# Substitutions in a minibinder against a Bacteroidota DUF3575 protein

The site on this DUF3575 domain-containing protein from Bacteroidota poses a mixed chemical problem. Its strands expose aromatic and aliphatic side chains, while nearby loops carry charged and polar groups. A binder has to cover the greasy surface without leaving those groups short of partners.

Target sequence: MKRIIPALFFALTILPLQAQNRIFDMEPKSPSMIAKISFIAPKLIAEIAPSQNFTFVVGFWLKTSFWDYNEWAPSSQPYVSPSFTLEPRYYFNLEDRHHKGKTTRYYSGWYISLPFNIEFPDLLYSIGGTIGFQYTMGRRWYWNLSMGPGFTFSDSRFHFSGAGDFGLGIILNKM

Starting binder, 71 residues: MKRRKYYYISKDDFLKLFKIKAEFLFKVLKLAPEDVKEDGGDDDEDLESVEFVYFLVHLYLYFELFSFKLQ

Folding the sequences together gives this model.
Amino acid sequence: MKRIIPALFFALTILPLQAQNRIFDMEPKSPSMIAKISFIAPKLIAEIAPSQNFTFVVGFWLKTSFWDYNEWAPSSQPYVSPSFTLEPRYYFNLEDRHHKGKTTRYYSGWYISLPFNIEFPDLLYSIGGTIGFQYTMGRRWYWNLSMGPGFTFSDSRFHFSGAGDFGLGIILNKM
Amino acid sequence: MKRRKYYYISKDDFLKLFKIKAEFLFKVLKLAPEDVKEDGGDDDEDLESVEFVYFLVHLYLYFELFSFKLQ
């Protein structure tokens, strides 16, 4: 636990330096920060792009859950956890999509990622490794889907879990 | 107060919110097709089609409701 917080702080401090040194070569050019909202779970997202293939996703959202991690059993009632996400992403097929004439707008392509999540108020931590796909539809619409293994930490307990995300929403950047 | 670890939703309230969410998502998807159709689709871009997004939304709603009913 203690080592995770310093690593996140370090990662957050080095991202702005990389963004200062690189702009995208990919056409059409994507902004270095992409603001989005998702309607699947209410979510506010900033996808920060310090380089052509690498982004950091920061999100605040309301997760609906049916599982009690303290009892490791189904919850007696549904519940909502305000949640924070920090997710580095590497998009591995943007150049291939570009050469094929497919859109890469706002990072449309396949990616791998390491999502880190904190659920409040109990401070339930999770980290996973996922593969996913993100696509920009038309001018402002996007969706993404990712899946993979993950681990959840609660009250010094460790649980193997899945990781994943499904987003559908709009990009707020001015065109 | 000290034992409240979750923001619980009653099962009845969840079902009301689920219905509102489902109706909203399908209304949003009706608006999105006009924007997506302007971009044009290619037959070899099935993952990027409006039909695939409709499928994903149905699948999501099914699994959420299924998870609720297993409680």

All structures and binding outcomes here were computed, not measured. Each design was made from the baseline, the best binder so far, and compared with it. Substituted positions always belong to the binder.

## S to N at position 49

S49, in the second helix, had no steady target contact. Asparagine was expected to enhance affinity and entered the baseline. It lay against target Y135, M137 and W143 and hydrogen-bonded to W143. Its longer amide side chain probably reached a polar partner that serine could not.

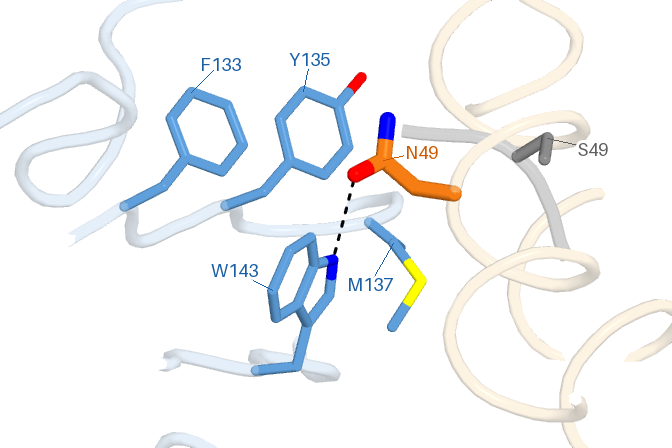
S to N at position 49 beside target F133, Y135, M137 and W143, with the old side chain gray, the new one orange and the target blue. The close-ups each come from a single predicted structure, whose polar contacts are dashed; some don't hold up in repeat predictions, and the text doesn't count them.

## F to Q at position 24, A to E at position 32

In the first helix, F24 touched target F39 and A32 touched target W141. The design scored below the baseline. The pose shifted: Q24 met target I40 and L168, E32 found no steady partner, and binder L25 and V28 lost target F39. Polar side chains probably suited this hydrophobic surface poorly, though neither substitution was tested alone.

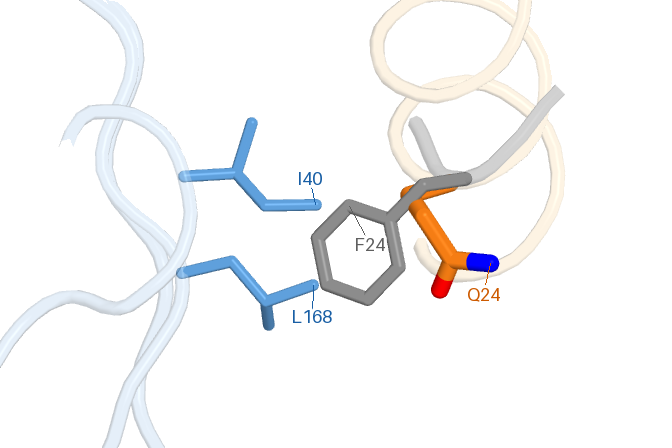
F to Q at position 24 with target I40 and L168, the old binder overlaid on the new pose.

## Y to T at position 8, Q to F at position 71

Y8 rested against target Q77 and Y79. Q71 touched target F66, Q77 and P78 and hydrogen-bonded to the backbone of S75 and Q77. Together the substitutions were expected to reduce affinity. T8 only grazed the target, while F71 met target F66 and P74 without those hydrogen bonds. Loosening both ends of the binder at once may have been the cost.

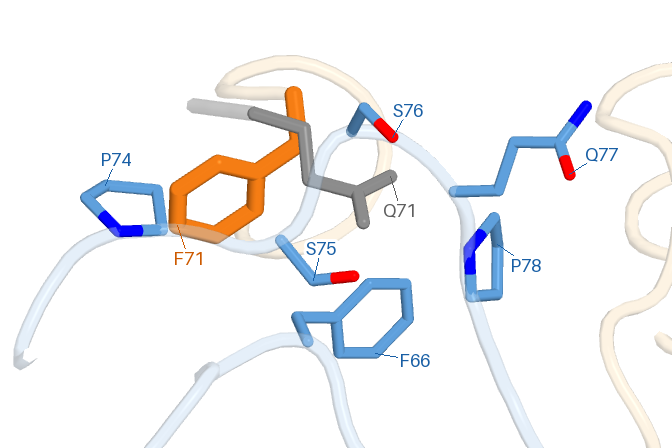
Q to F at position 71 with target F66 and P74 through P78.

## R to H at position 4, F to L at position 68

R4 brushed target N70 and D122, and F68 covered target F66 and P78. This design scored level with the baseline. H4 reached target P121, and L68 kept both of phenylalanine's partners, suggesting that an aliphatic side chain could serve there.

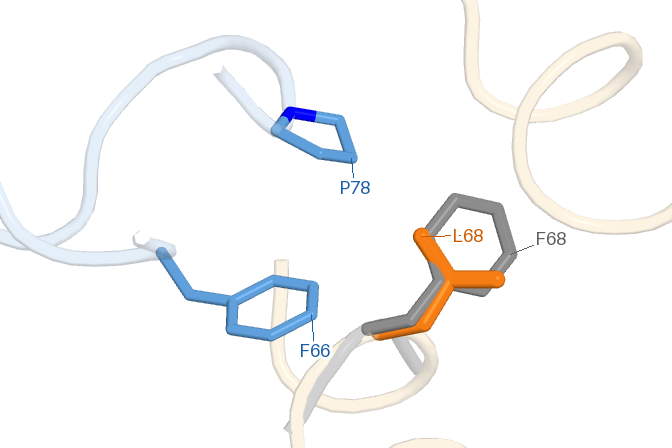
F to L at position 68 against target F66 and P78.

## Y to V at position 7

Y7 formed a backbone hydrogen bond with target V80 and leaned on V80, P82 and P121. Valine left predicted affinity essentially unchanged. The packing disappeared but the hydrogen bond survived, so the main chain seemed to matter more than the ring.

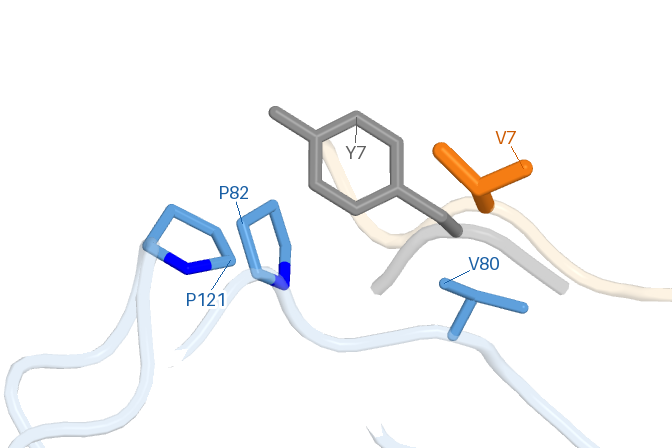
Y to V at position 7 near target V80, P82 and P121.

## K to H at position 5, Y to G at position 6

K5 skimmed target P121 and D122, while Y6 touched target Y79 and hydrogen-bonded to N70. The pair scored above the baseline and was carried forward. H5 nestled among target D68, Y69, N70 and Y79, hydrogen-bonding to D68 and D122, whereas G6 made only glancing contacts. Flexible glycine may have let the imidazole settle into these polar loops, but their contributions were not separated.

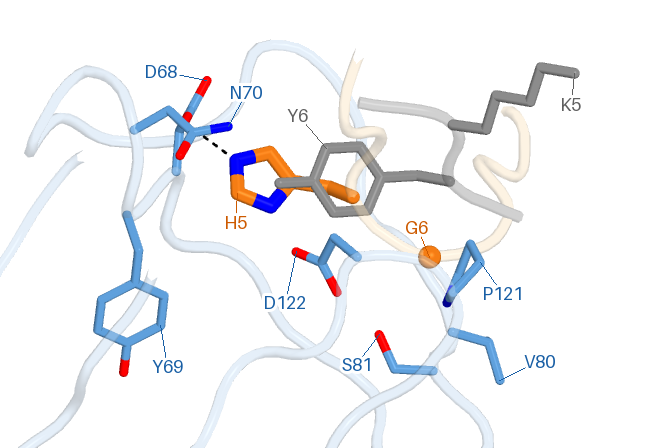
K to H at position 5 and Y to G at position 6 with target D68, Y69, N70, V80, S81, P121 and D122, the old binder overlaid on the new pose.

## Y to P at position 8

Y8 still lay against target Q77 and Y79. With proline, expected affinity hardly moved. P8 retained only Q77, which suggested that the contact with Y79 was dispensable.

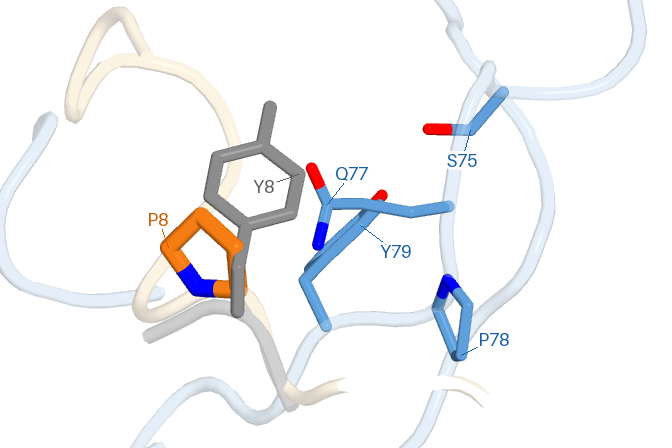
Y to P at position 8 beside target S75, Q77, P78 and Y79.

## R to H at position 3, F to I at position 52

R3 formed a salt bridge with target D155, and F52 touched target W143. The result scored about the same as the baseline. H3 had no steady partner, while I52 stayed on W143, apparently an adequate hydrophobic replacement.

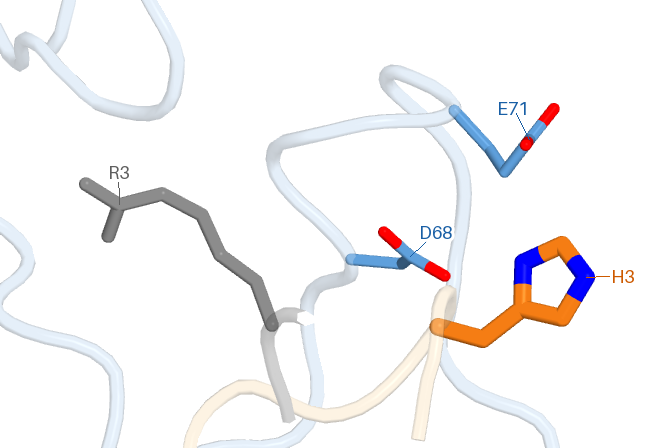
R to H at position 3 with target D68 and E71, the old binder overlaid on the new pose.

## F to H at position 68, L to Y at position 70

F68 sat on target F66 and P78, and L70 grazed target P74. Affinity was expected to fall. H68 kept only a faint contact with F66, Y70 had no steady one, and binder E64 also lost F66. The more polar imidazole probably covered this patch poorly, although Y70 may have shared the blame.

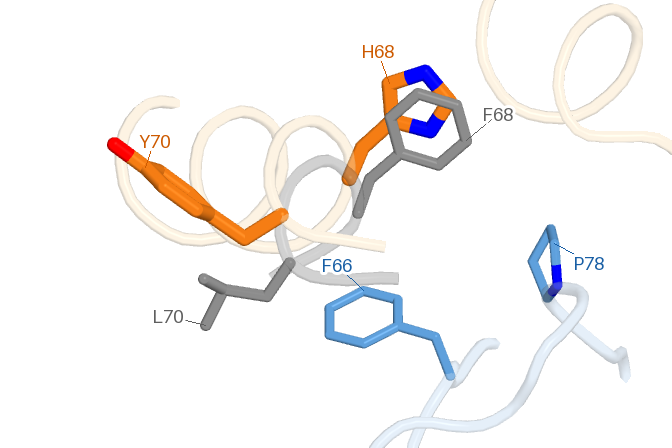
F to H at position 68 and L to Y at position 70 near target F66 and P78.

## R to H at position 3

Here the arginine paired with target D155 was replaced on its own. No real change in affinity was predicted. H3 merely brushed target N70, so the salt bridge appeared to contribute little, as is common for exposed ion pairs.

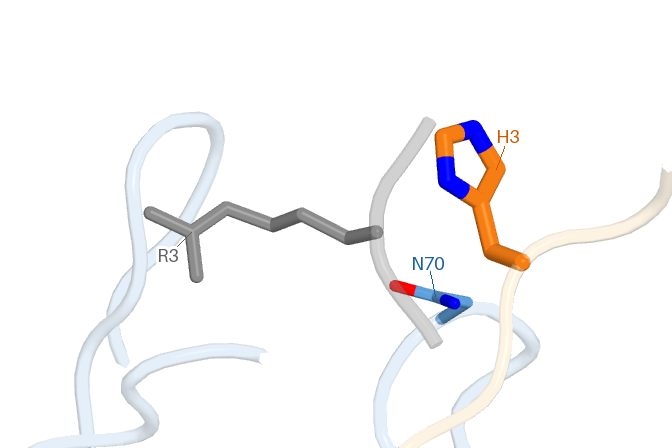
R to H at position 3 near target N70, the old binder overlaid on the new pose.

## A to I at position 32, L to G at position 56

A32 by now had no steady contact, while L56 touched target W143, L145 and F166. The combination was expected to enhance affinity and became the baseline. I32 reached target M137, W141 and L168, whereas G56 scarcely met F166. Isoleucine plausibly filled hydrophobic space that alanine had left empty. Whether glycine helped or was simply tolerated remained unresolved.

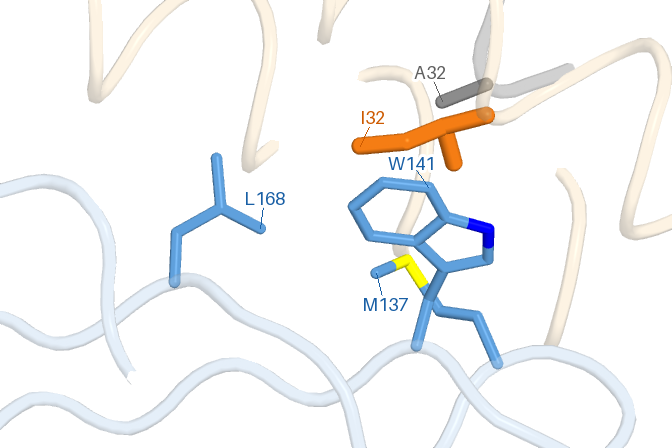
A to I at position 32 against target M137, W141 and L168.

## V to I at position 36, F to Y at position 68

V36 contacted target M137 and G138, and F68 contacted target F66 and P78. The design scored neither above nor below the baseline. I36 kept M137 and Y68 kept F66, so these conservative substitutions apparently preserved enough packing.

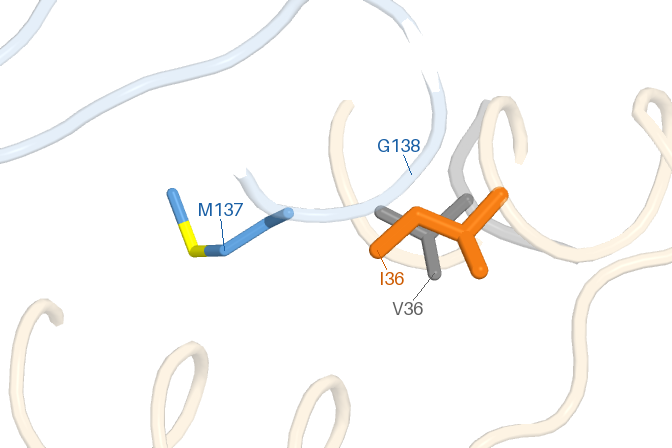
V to I at position 36 beside target M137 and G138.

## D to N at position 43, F to Y at position 68

D43, between the helices, lightly touched target Y135, while F68 lay on target F66 and P78. Predicted affinity again held steady. N43 remained peripheral, suggesting little need for that charge, and Y68 once more retained F66.

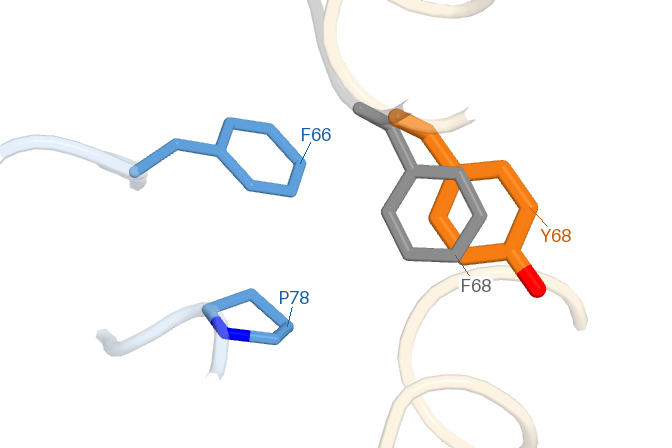
F to Y at position 68 with target F66 and P78.

## Y to L at position 7, F to W at position 24

Y7 had its backbone bond to target V80 and contacts with P82 and P121, and F24 touched target F39. The pair scored on a par with the baseline. L7, like valine earlier, kept just the backbone bond. W24 stayed on F39, which evidently accepted a larger ring.

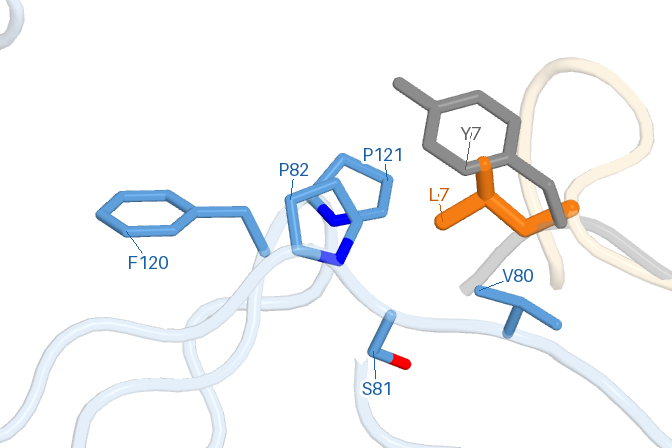
Y to L at position 7 near target V80, S81, P82, F120 and P121.

## E to K at position 23, S to G at position 67

E23 had no steady partner, and S67 touched target F66. Expected affinity was about the same. Neither new residue engaged the target. The charge reversal probably lay outside the interface, and the serine contact seemed minor.

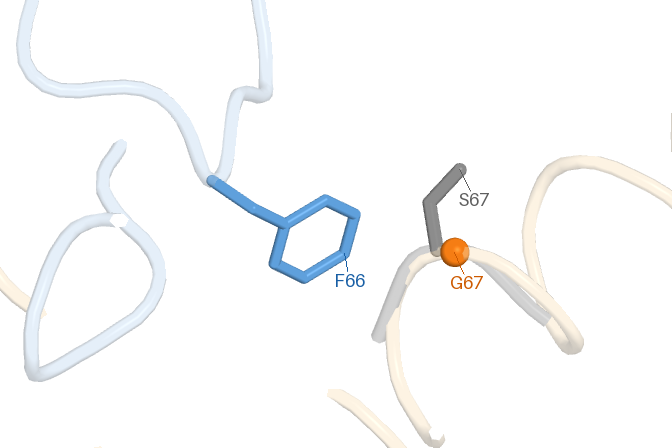
S to G at position 67 beside target F66.

## F to I at position 52, Q to S at position 71

F52 no longer had a steady contact. Q71 still touched target F66, Q77 and P78 and hydrogen-bonded to the backbone of S75 and Q77. This design matched the baseline. I52 met target W143, and S71 kept only F66. Those hydrogen bonds thus looked dispensable, and their loss alone was unlikely to explain the earlier drop with T8 and F71.

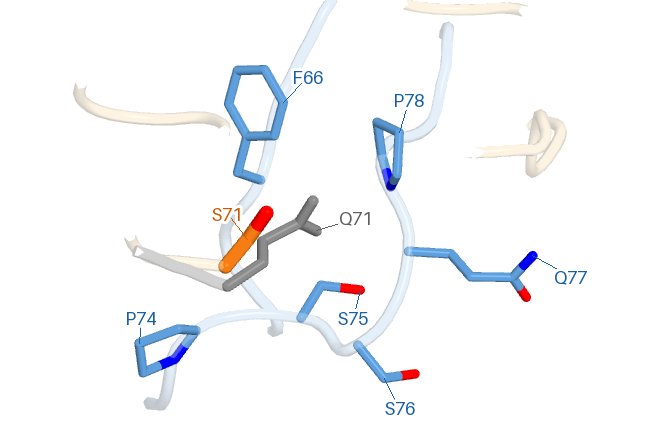
Q to S at position 71 with target F66 and P74 through P78.

## The final design

The best design carried H5, G6, I32, N49 and G56. It scored far above the starting binder, and its interface was predicted with confidence.

Final sequence: MKRRHGYYISKDDFLKLFKIKAEFLFKVLKLIPEDVKEDGGDDDEDLENVEFVYFGVHLYLYFELFSFKLQ

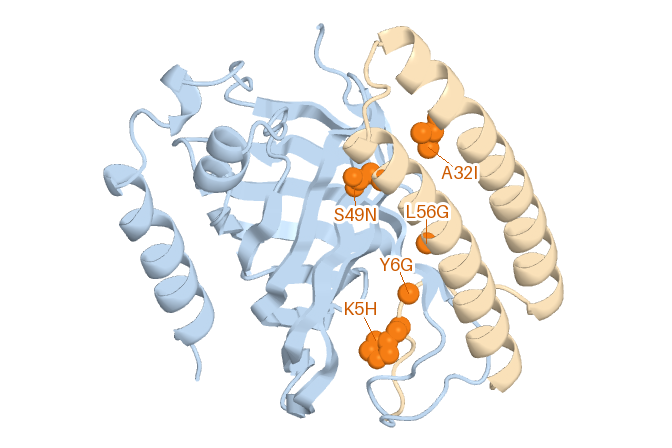
The final complex, with the target pale blue, the binder pale orange and the substituted side chains as orange spheres.

## What this target wants

The predictions favored hydrophobic coverage with well-placed polar groups. The clearest preference, tested alone, was for asparagine at binder position 49, hydrogen-bonded to target W143. Histidine at 5 with glycine at 6 suited the target's polar loops. Isoleucine at 32, introduced with glycine at 56, suited target M137, W141 and L168.

The models also favored an aromatic at binder position 24 for target F39, and phenylalanine, leucine or tyrosine at 68 for target F66. Binder positions 7 and 9 supplied backbone bonds to target V80 and P78. Binder F14, L25, V53 and Y60 added hydrophobic packing, and E45 and D46 paired with target R97 and R105, but none of these was varied.

The predictions argued against glutamine at 24 with glutamate at 32, histidine at 68 with tyrosine at 70, and threonine at 8 with phenylalanine at 71. These were tested only as pairs, but the first two suggested keeping polar side chains off the target's hydrophobic patches.